A nanobody against the Gnk2-homologous domain of an Arabidopsis protein

The target was the Gnk2-homologous domain of putative cysteine-rich repeat secretory protein 21 from Arabidopsis thaliana: YLHHKCVNDQGTYNSGTPYEKNLNSLIRTISTLNLNFGFVHSSNGDAPNSVFIKLQCRGDSYFSKCRSCLATANSEIRRRCPKNKEKIIWYDNCVLEISSIDT

The starting binder was a nanobody of 121 residues: EVKLVESGGGLVQPGGSLRLSCAASGRGYSVDNMGWYRQTPGKQRDLVAGISSYRDIRYGDSVKGRFTISRDNTKNTVYLQMNSLKPEDTAVYYCAAEMFNLERGRFPEYWGQGTQVTVSS

Backbone model:
Amino acid sequence: YLHHKCVNDQGTYNSGTPYEKNLNSLIRTISTLNLNFGFVHSSNGDAPNSVFIKLQCRGDSYFSKCRSCLATANSEIRRRCPKNKEKIIWYDNCVLEISSIDT
Amino acid sequence: EVKLVESGGGLVQPGGSLRLSCAASGRGYSVDNMGWYRQTPGKQRDLVAGISSYRDIRYGDSVKGRFTISRDNTKNTVYLQMNSLKPEDTAVYYCAAEMFNLERGRFPEYWGQGTQVTVSS
Repeated sequence: YLHHKCVNDQGTYNSGTPYEKNLNSLIRTISTLNLNFGFVHSSNGDAPNSVFIKLQCRGDSYFSKCRSCLATANSEIRRRCPKNKEKIIWYDNCVLEISSIDT
Repeated sequence: EVKLVESGGGLVQPGGSLRLSCAASGRGYSVDNMGWYRQTPGKQRDLVAGISSYRDIRYGDSVKGRFTISRDNTKNTVYLQMNSLKPEDTAVYYCAAEMFNLERGRFPEYWGQGTQVTVSS
């Protein structure tokens, strides 16, 4: 763990909402990937409930190392920033970004 | 299904250059990530370079600064410019592609047949 940001600019969401459901579904699907190149840029849902995820793994962190970092990053960012639509967490071997808009 | 067609491999002298191309074709052929792996006999495939449809780029440590990956999204084609080639770059180079399309409930990956690159004096 290096750092995280809970960003309020895009607003918040509550448990059980379409935004949360779209985020959970996207994370589940991404978690099954081989991550051959160690990055993901993908989305789920329609506006105004669109969720975008960017994952970037560092160095030679691909496949299992990248997938493990995603799992850790998702768990921690959801605990640290439970309601923010936009949130970012940094680790030595990956960065996970969650947002309601595509950057 | 997506089909990957590689070209541009061959024999080159140390210090020389080659340009590889890989075109993705087929029905539903919008791919998210494309790139290159390479393999020498008896070893695992190693990452050479990858590029997303948003032009996020990654290089393997051994090629950084010598190889450049680029992409034409309108043609679903990726290019690998290989400069300052060394005997250690001798390998079969495989094109790979990944799709992150949740609408189909699948995240398939595709691999080319490989193209031989030989760097020898």

Residues are numbered sequentially along each chain, not by an antibody convention. All structures and outcomes were computed predictions, and none was measured experimentally.

The site ran from a target helix bearing T29, I30 and T32, through the loop from L33 to G38, into a strand bearing F39 and H41, with the segment from C57 to F63 alongside. At the start, binder N33, Y37, L47 and S52 gathered around target F37 and F39, while binder Y54 lay against target H41 and binder R58 hydrogen-bonded to the target backbone. In the binder's third binding loop, CDR3, F107 rested on the helix, and E98 and E109 hydrogen-bonded to the target loop. Each trial altered the best design so far, called the parent sequence.

In trial 1, S52I + A96T was predicted to bind far worse. Binder S52 had rested against target F39 and binder A96 had grazed target F37, but the variant could not be placed reliably. Branched side chains may have crowded these rings, although neither replacement could be blamed separately.

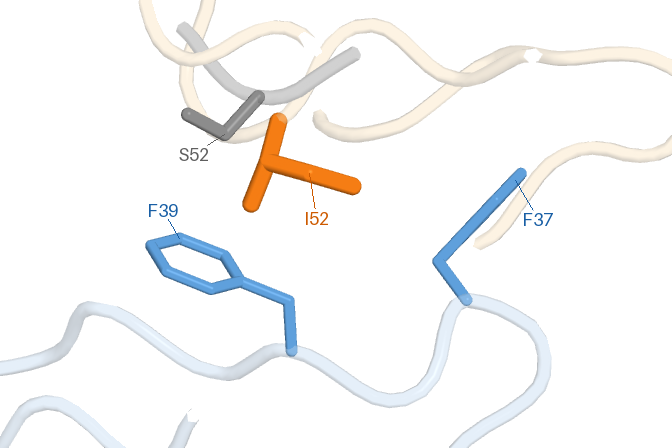
Binder S52I is shown with target F37 and F39, the old side chain in gray, the new in orange and target residues in blue. Throughout, dashed lines are the polar contacts of just the one model drawn; some don't hold up in repeat predictions, and the text doesn't count them.

Trial 2, G35N + F107H, ranked far lower and yielded no dependable complex. Binder G35 had skimmed target F37, and binder F107 had covered target T29, I30 and L33. Either a side chain in place of glycine or a more polar ring on that largely hydrophobic patch could have been responsible.

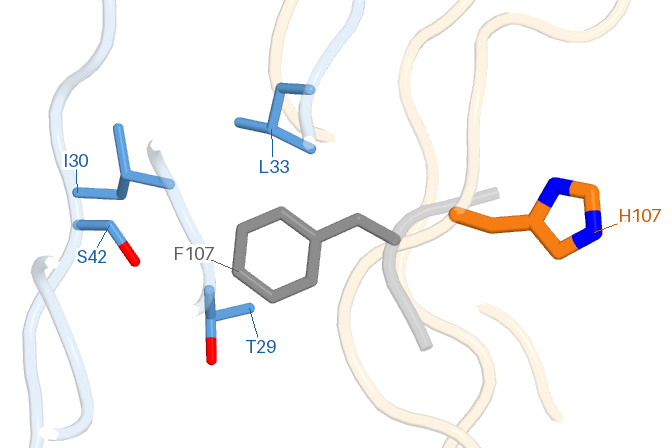
Binder F107H is overlaid on the earlier pose with target T29, I30, L33 and S42.

Trial 3, D32Q + P108Y, gave a predicted gain and became the parent sequence. Neither position held a steady target contact before or after. Elsewhere, binder E98 gained a hydrogen bond to the backbone of target L35, and binder D56 met target H41. Binder F100 exchanged target L33 for T29, binder L102 left target L26, and binder N33 lost its bond to the backbone of target F39. The benefit was presumably indirect, perhaps through loop shape.

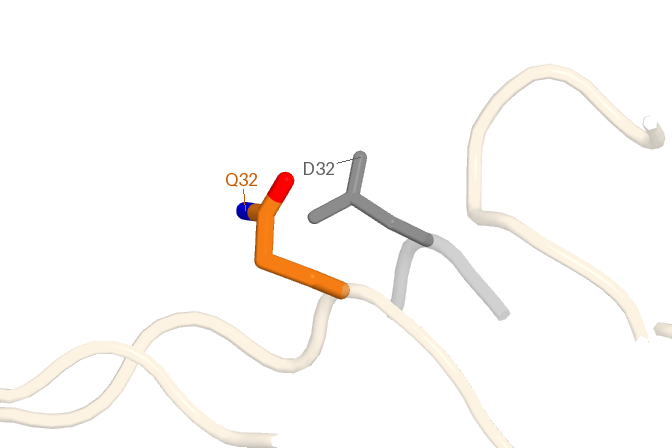
Binder D32Q is shown with no target residue near enough to draw.

With R106I in trial 4, the modelled interface deteriorated. Isoleucine lay against target T32 as arginine had, and binder F107 also reached that threonine, but binder R58 lost a hydrogen bond to the backbone of target G38. The local contacts did not explain the decline, though a flexible, polar side chain may suit this position better.

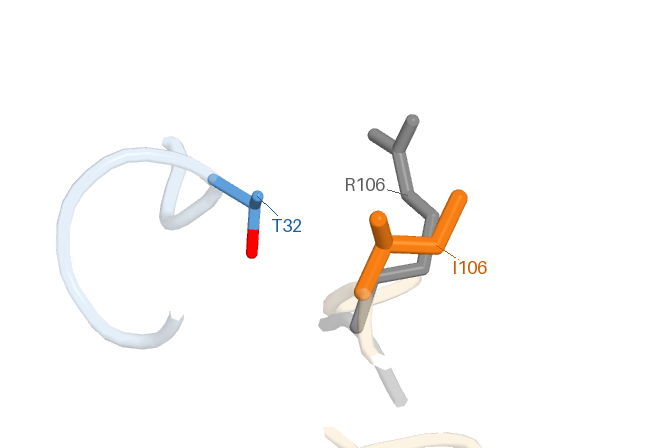
Binder R106I is shown beside target T32.

Trial 5, Y54F + R58Y, brought a large predicted loss, with no credible binding arrangement. Binder Y54 had leaned on target H41, while binder R58 had hydrogen-bonded to the backbone of target F37, G38, R58 and G59. A rigid tyrosine may have fitted poorly where a flexible hydrogen-bond donor had reached, but the hydroxyl removed at binder position 54 could also have mattered.

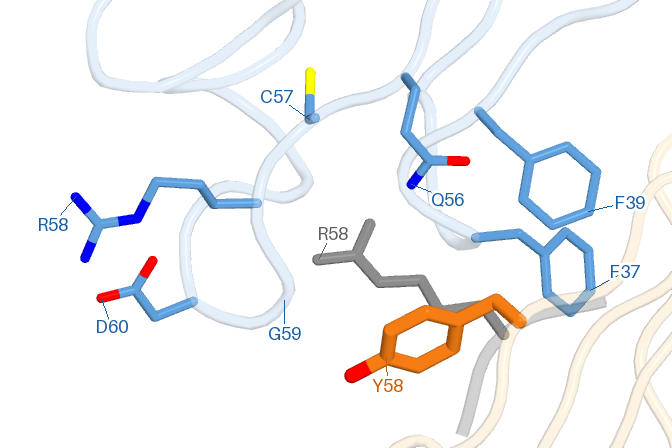
Binder R58Y is shown with target F37, F39 and Q56 through D60.

In trial 6, R55G + G105R ranked higher, and both replacements entered the parent sequence. Binder position 55 had no lasting contact in either form, and the new R105 only brushed target T29 and N44, where glycine had brushed T29. Binder F107 gained contact with target I30, while binder L47 left target Y62 and binder R58 lost its bond to target G38. Better seating on the helix may have helped, but the two replacements were not separated.

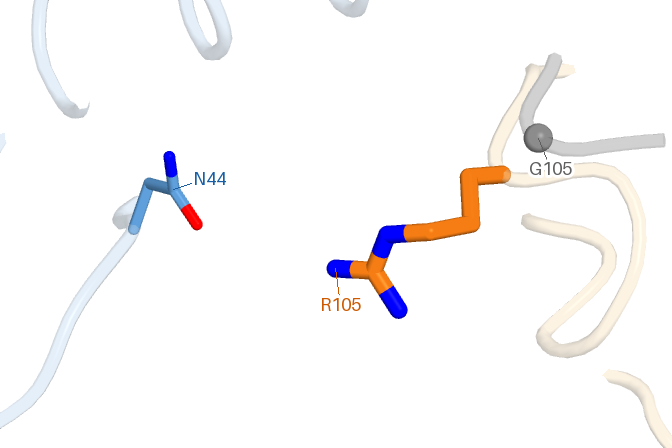
Binder G105R is shown near target N44.

Trial 7, F107D, was predicted to bind far worse. The phenylalanine had spanned target T29, I30 and L33, with its backbone hydrogen-bonded to target T32, whereas aspartate kept only L33. Binder E98 also lost its hold on target L33 and L35, and binder F100 left target T29. A short, charged side chain probably could not cover the hydrophobic patch, and neighbouring CDR3 contacts seemed to depend on that cover.

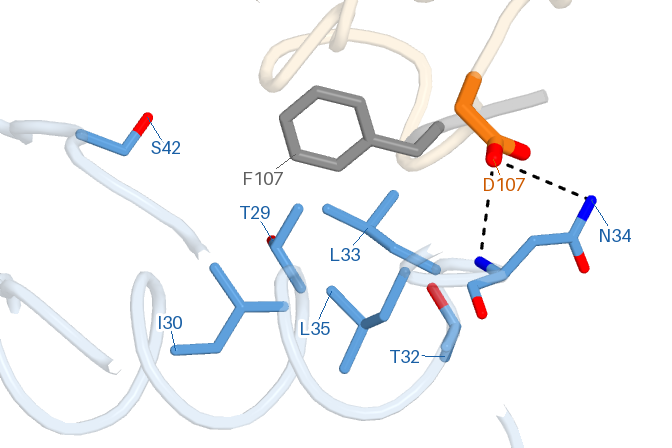
Binder F107D is shown with target T29, I30, T32 through L35, and S42.

Y54H, in trial 8, ranked about level with the parent sequence and was not kept. Histidine stayed against target H41 but gave up the tyrosine's contact with target D102. Binder D56 lost its hydrogen bond to target H41 and reached target F39, while binder R58 traded a backbone bond to target G59 for one to C57. A smaller ring appeared sufficient here, given some adjustment around it.

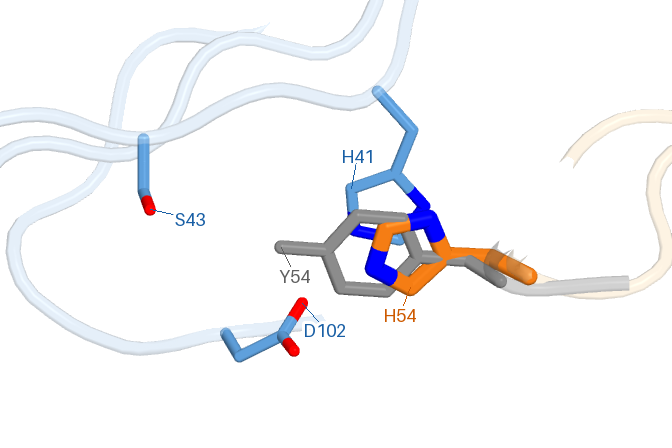
Binder Y54H is shown with target H41, S43 and D102.

Trial 9, N33F + I51F, ranked far lower, and its placement on the target was uncertain. Binder N33 had fitted against target F37 and F39, with binder I51 just reaching F39. Aromatic rings often pack well together, but here there may have been no room for more, or the change at position 51 may have disturbed the nanobody's own packing.

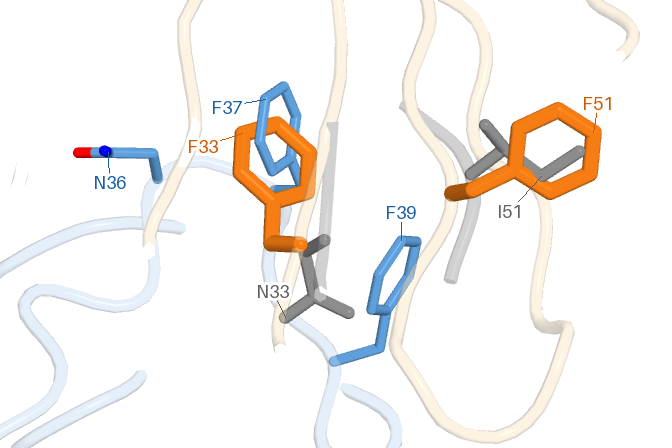
Binder N33F + I51F is overlaid on the earlier pose with target N36, F37 and F39.

In trial 10, G35L alone caused a large predicted loss. Glycine had made only glancing contact with target F37, yet leucine left no reliable complex. The likely value of glycine was the space it left for the target's ring, which would make a residue with little contact an important part of the fit.

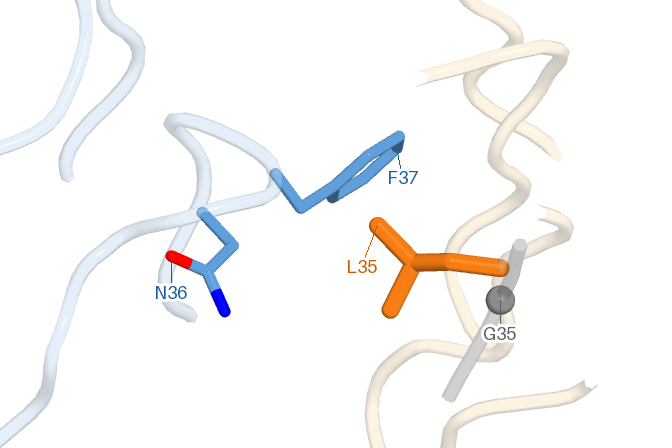
Binder G35L is shown beside target N36 and F37.

With E109S in trial 11, the modelled interface improved, and the replacement was carried forward. Serine hydrogen-bonded to target N34 and N36 as glutamate had, although packing against N34 disappeared, as did a bond from binder E98 to the side chain of target N36. These neutral amides need no charged partner, so serine may have satisfied them at a lower cost in shedding water, or eased repulsion with binder E98.

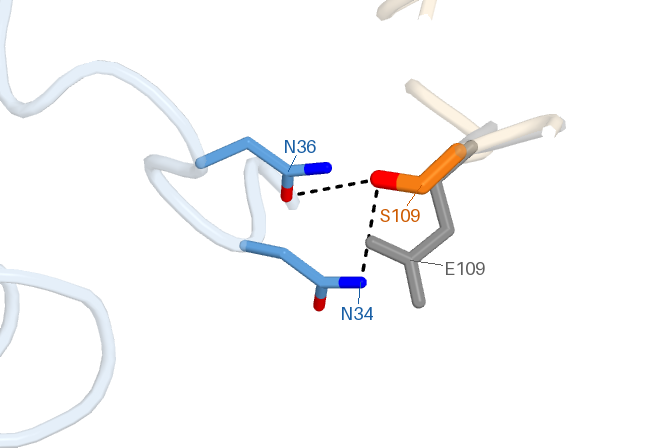
Binder E109S is shown with target N34 and N36.

Trial 12, I57T, left predicted binding essentially unchanged, and the parent sequence stood. Both side chains only skirted target F39, and no other contacts shifted. This peripheral position seemed indifferent to the added polarity.

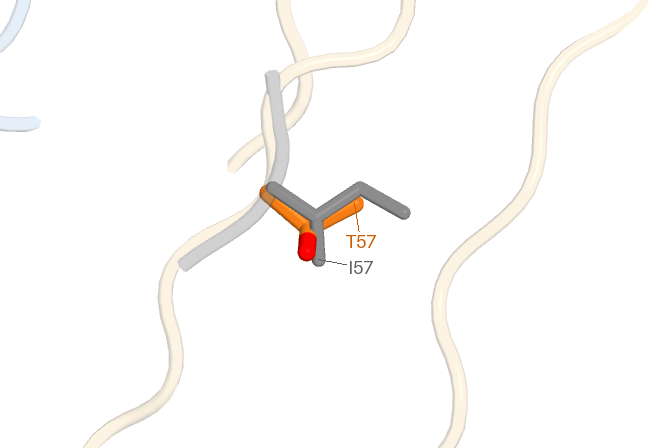
Binder I57T is shown without target residues, none being close enough to draw.

Trial 13, G35Q + F107P, was predicted to bind far worse and had no well-defined pose. Glutamine plausibly filled the space beside target F37, while proline removed the ring that had covered target T29, I30 and L33 and constrained the backbone that had bonded to target T32. Both binder positions had already proved sensitive on their own.

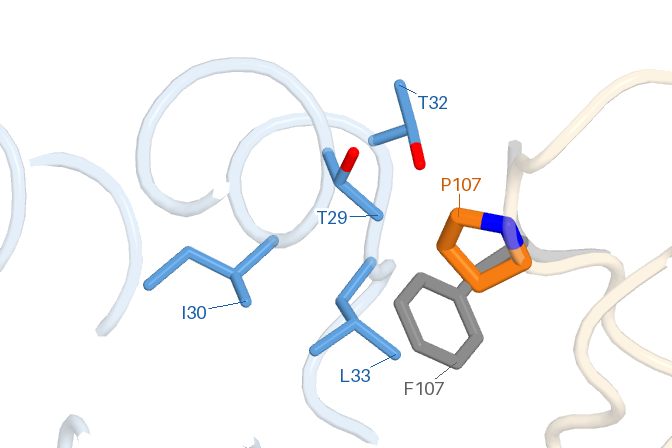
Binder F107P is overlaid on the earlier pose with target T29, I30, T32 and L33.

In trial 14, G50E + F100L ranked far lower, leaving no trustworthy new contacts to inspect. Binder G50 had lightly touched target F37 and F39, and binder F100 had lain on target T29. Glutamate may have pushed bulk and charge against the two rings, although the loss of the aromatic side chain at position 100 could have contributed.

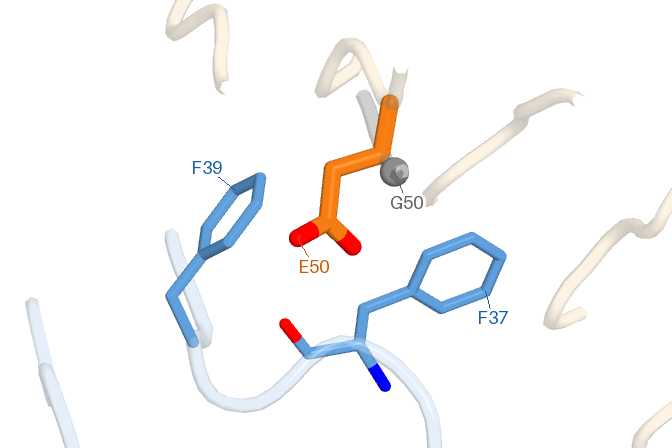
Binder G50E is shown beside target F37 and F39.

Trial 15, G35D + D56K, produced a large predicted loss and no convincing complex. Binder D56 had packed against target H41 and hydrogen-bonded to it, a role that a longer, positive lysine might not fill. However, aspartate in place of the glycine beside target F37 could have sufficed, so the trial said little about position 56 itself.

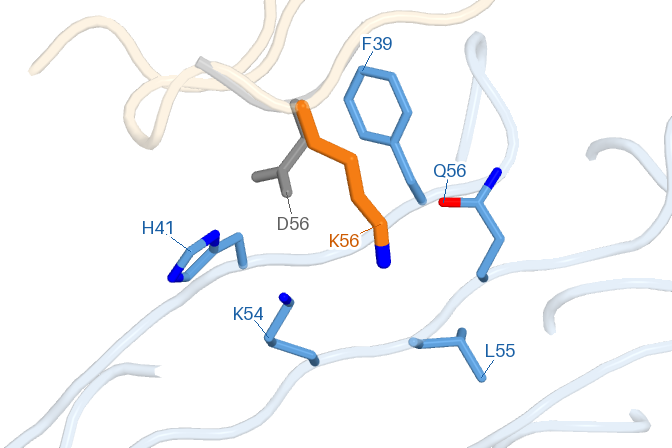
Binder D56K is overlaid on the earlier pose with target F39, H41 and K54 through Q56.

With Y54F + A96R in trial 16, the modelled interface deteriorated sharply, and no pose could be trusted. Binder Y54 had contacted target H41 and D102 and hydrogen-bonded to target S43, while binder A96 had grazed target N36 and F37. Since histidine had been tolerated at position 54, crowding by arginine seemed the likelier cause, though Y54F was not tested alone.

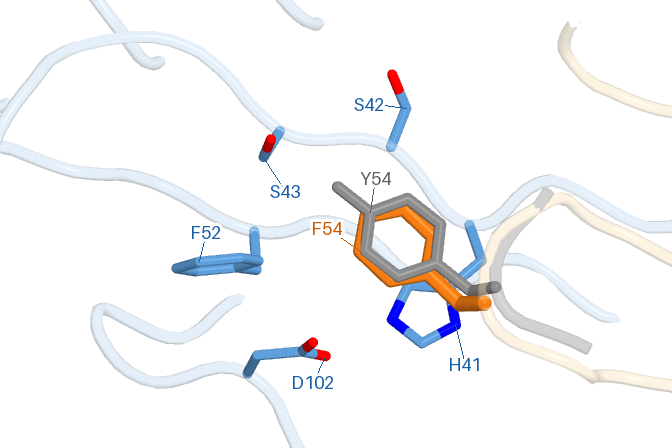
Binder Y54F is shown with target H41, S42, S43, F52 and D102.

Trial 17, Y54V + F107L, ranked far lower and could not be positioned with confidence. It removed one binder ring from target H41 and another from target T29, I30 and L33. Both new side chains were hydrophobic, suggesting that reach or flat shape mattered at one or both positions.

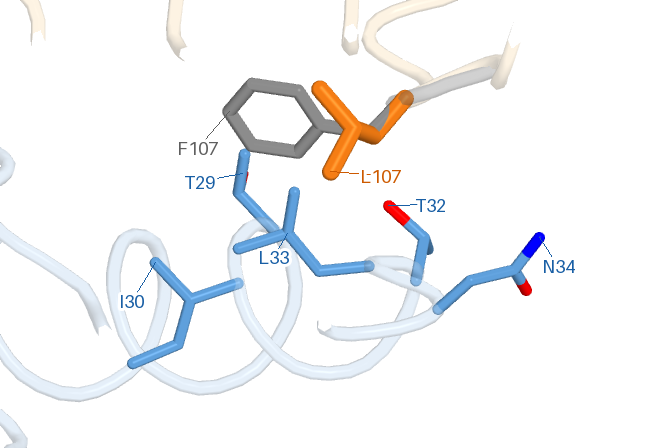
Binder F107L is overlaid on the earlier pose with target T29, I30 and T32 through N34.

In trial 18, R58Q was predicted to bind about equally well and was not adopted. Arginine's hydrogen bonds to the backbone of target F37, G38, R58 and G59 gave way to glutamine's bond to the backbone of target C57. Packing on target F39 and G59 survived, though the contact with Y62 did not, and binder F107 left target I30. Positive charge therefore appeared dispensable when a flexible donor could still reach the backbone.

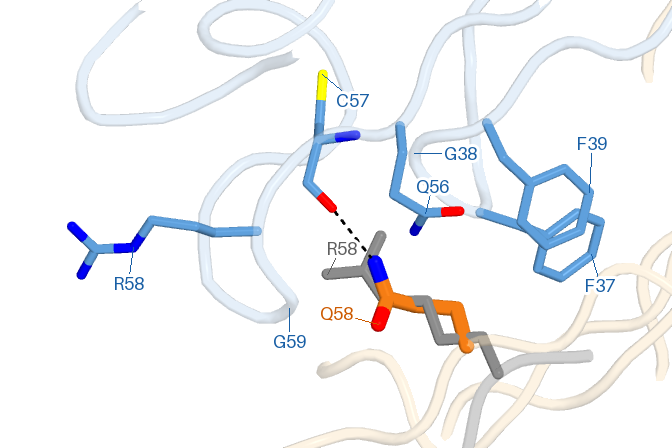
Binder R58Q is shown with target F37 through F39 and Q56 through G59.

The best design was that of trial 11, carrying D32Q + R55G + G105R + P108Y + E109S. It ranked far higher than the start, and its interface was predicted with moderate confidence.

Its sequence was: EVKLVESGGGLVQPGGSLRLSCAASGRGYSVQNMGWYRQTPGKQRDLVAGISSYGDIRYGDSVKGRFTISRDNTKNTVYLQMNSLKPEDTAVYYCAAEMFNLERRRFYSYWGQGTQVTVSS

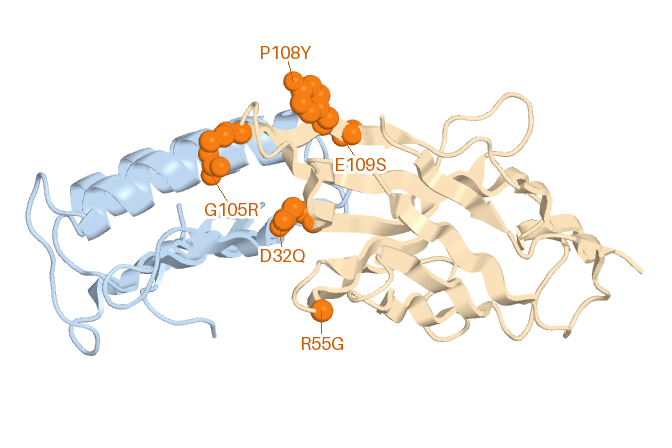
The final complex is shown with the target in pale blue, the binder in pale orange and side chains that differ from the start as orange spheres.

The predictions favored a binder that surrounded target F37 and F39 while leaving them room. Binder N33, Y37, L47 and S52 supplied the packing, with the small G35, G50 and A96 close by. Every trial that enlarged position 33, 35, 50, 52 or 96 ranked far lower, so bulk there appeared best avoided, although only position 35 was tested alone. On the patch formed by target T29, I30 and L33, the predictions favored a large hydrophobic ring at binder position 107 and strongly disfavored aspartate. Next to it, at position 106, arginine was preferred to isoleucine.

Around these patches, the predictions favored polar partners: binder E98 reaching the backbone of target L35 and N36, and a small, neutral serine at binder position 109 facing target N34 and N36. Tyrosine or histidine served at binder position 54 against target H41, and arginine or glutamine at binder position 58 against the target backbone. Further predicted gains came from paired loop replacements with little direct contact, which left the space for the target's rings and the binder's F107 intact.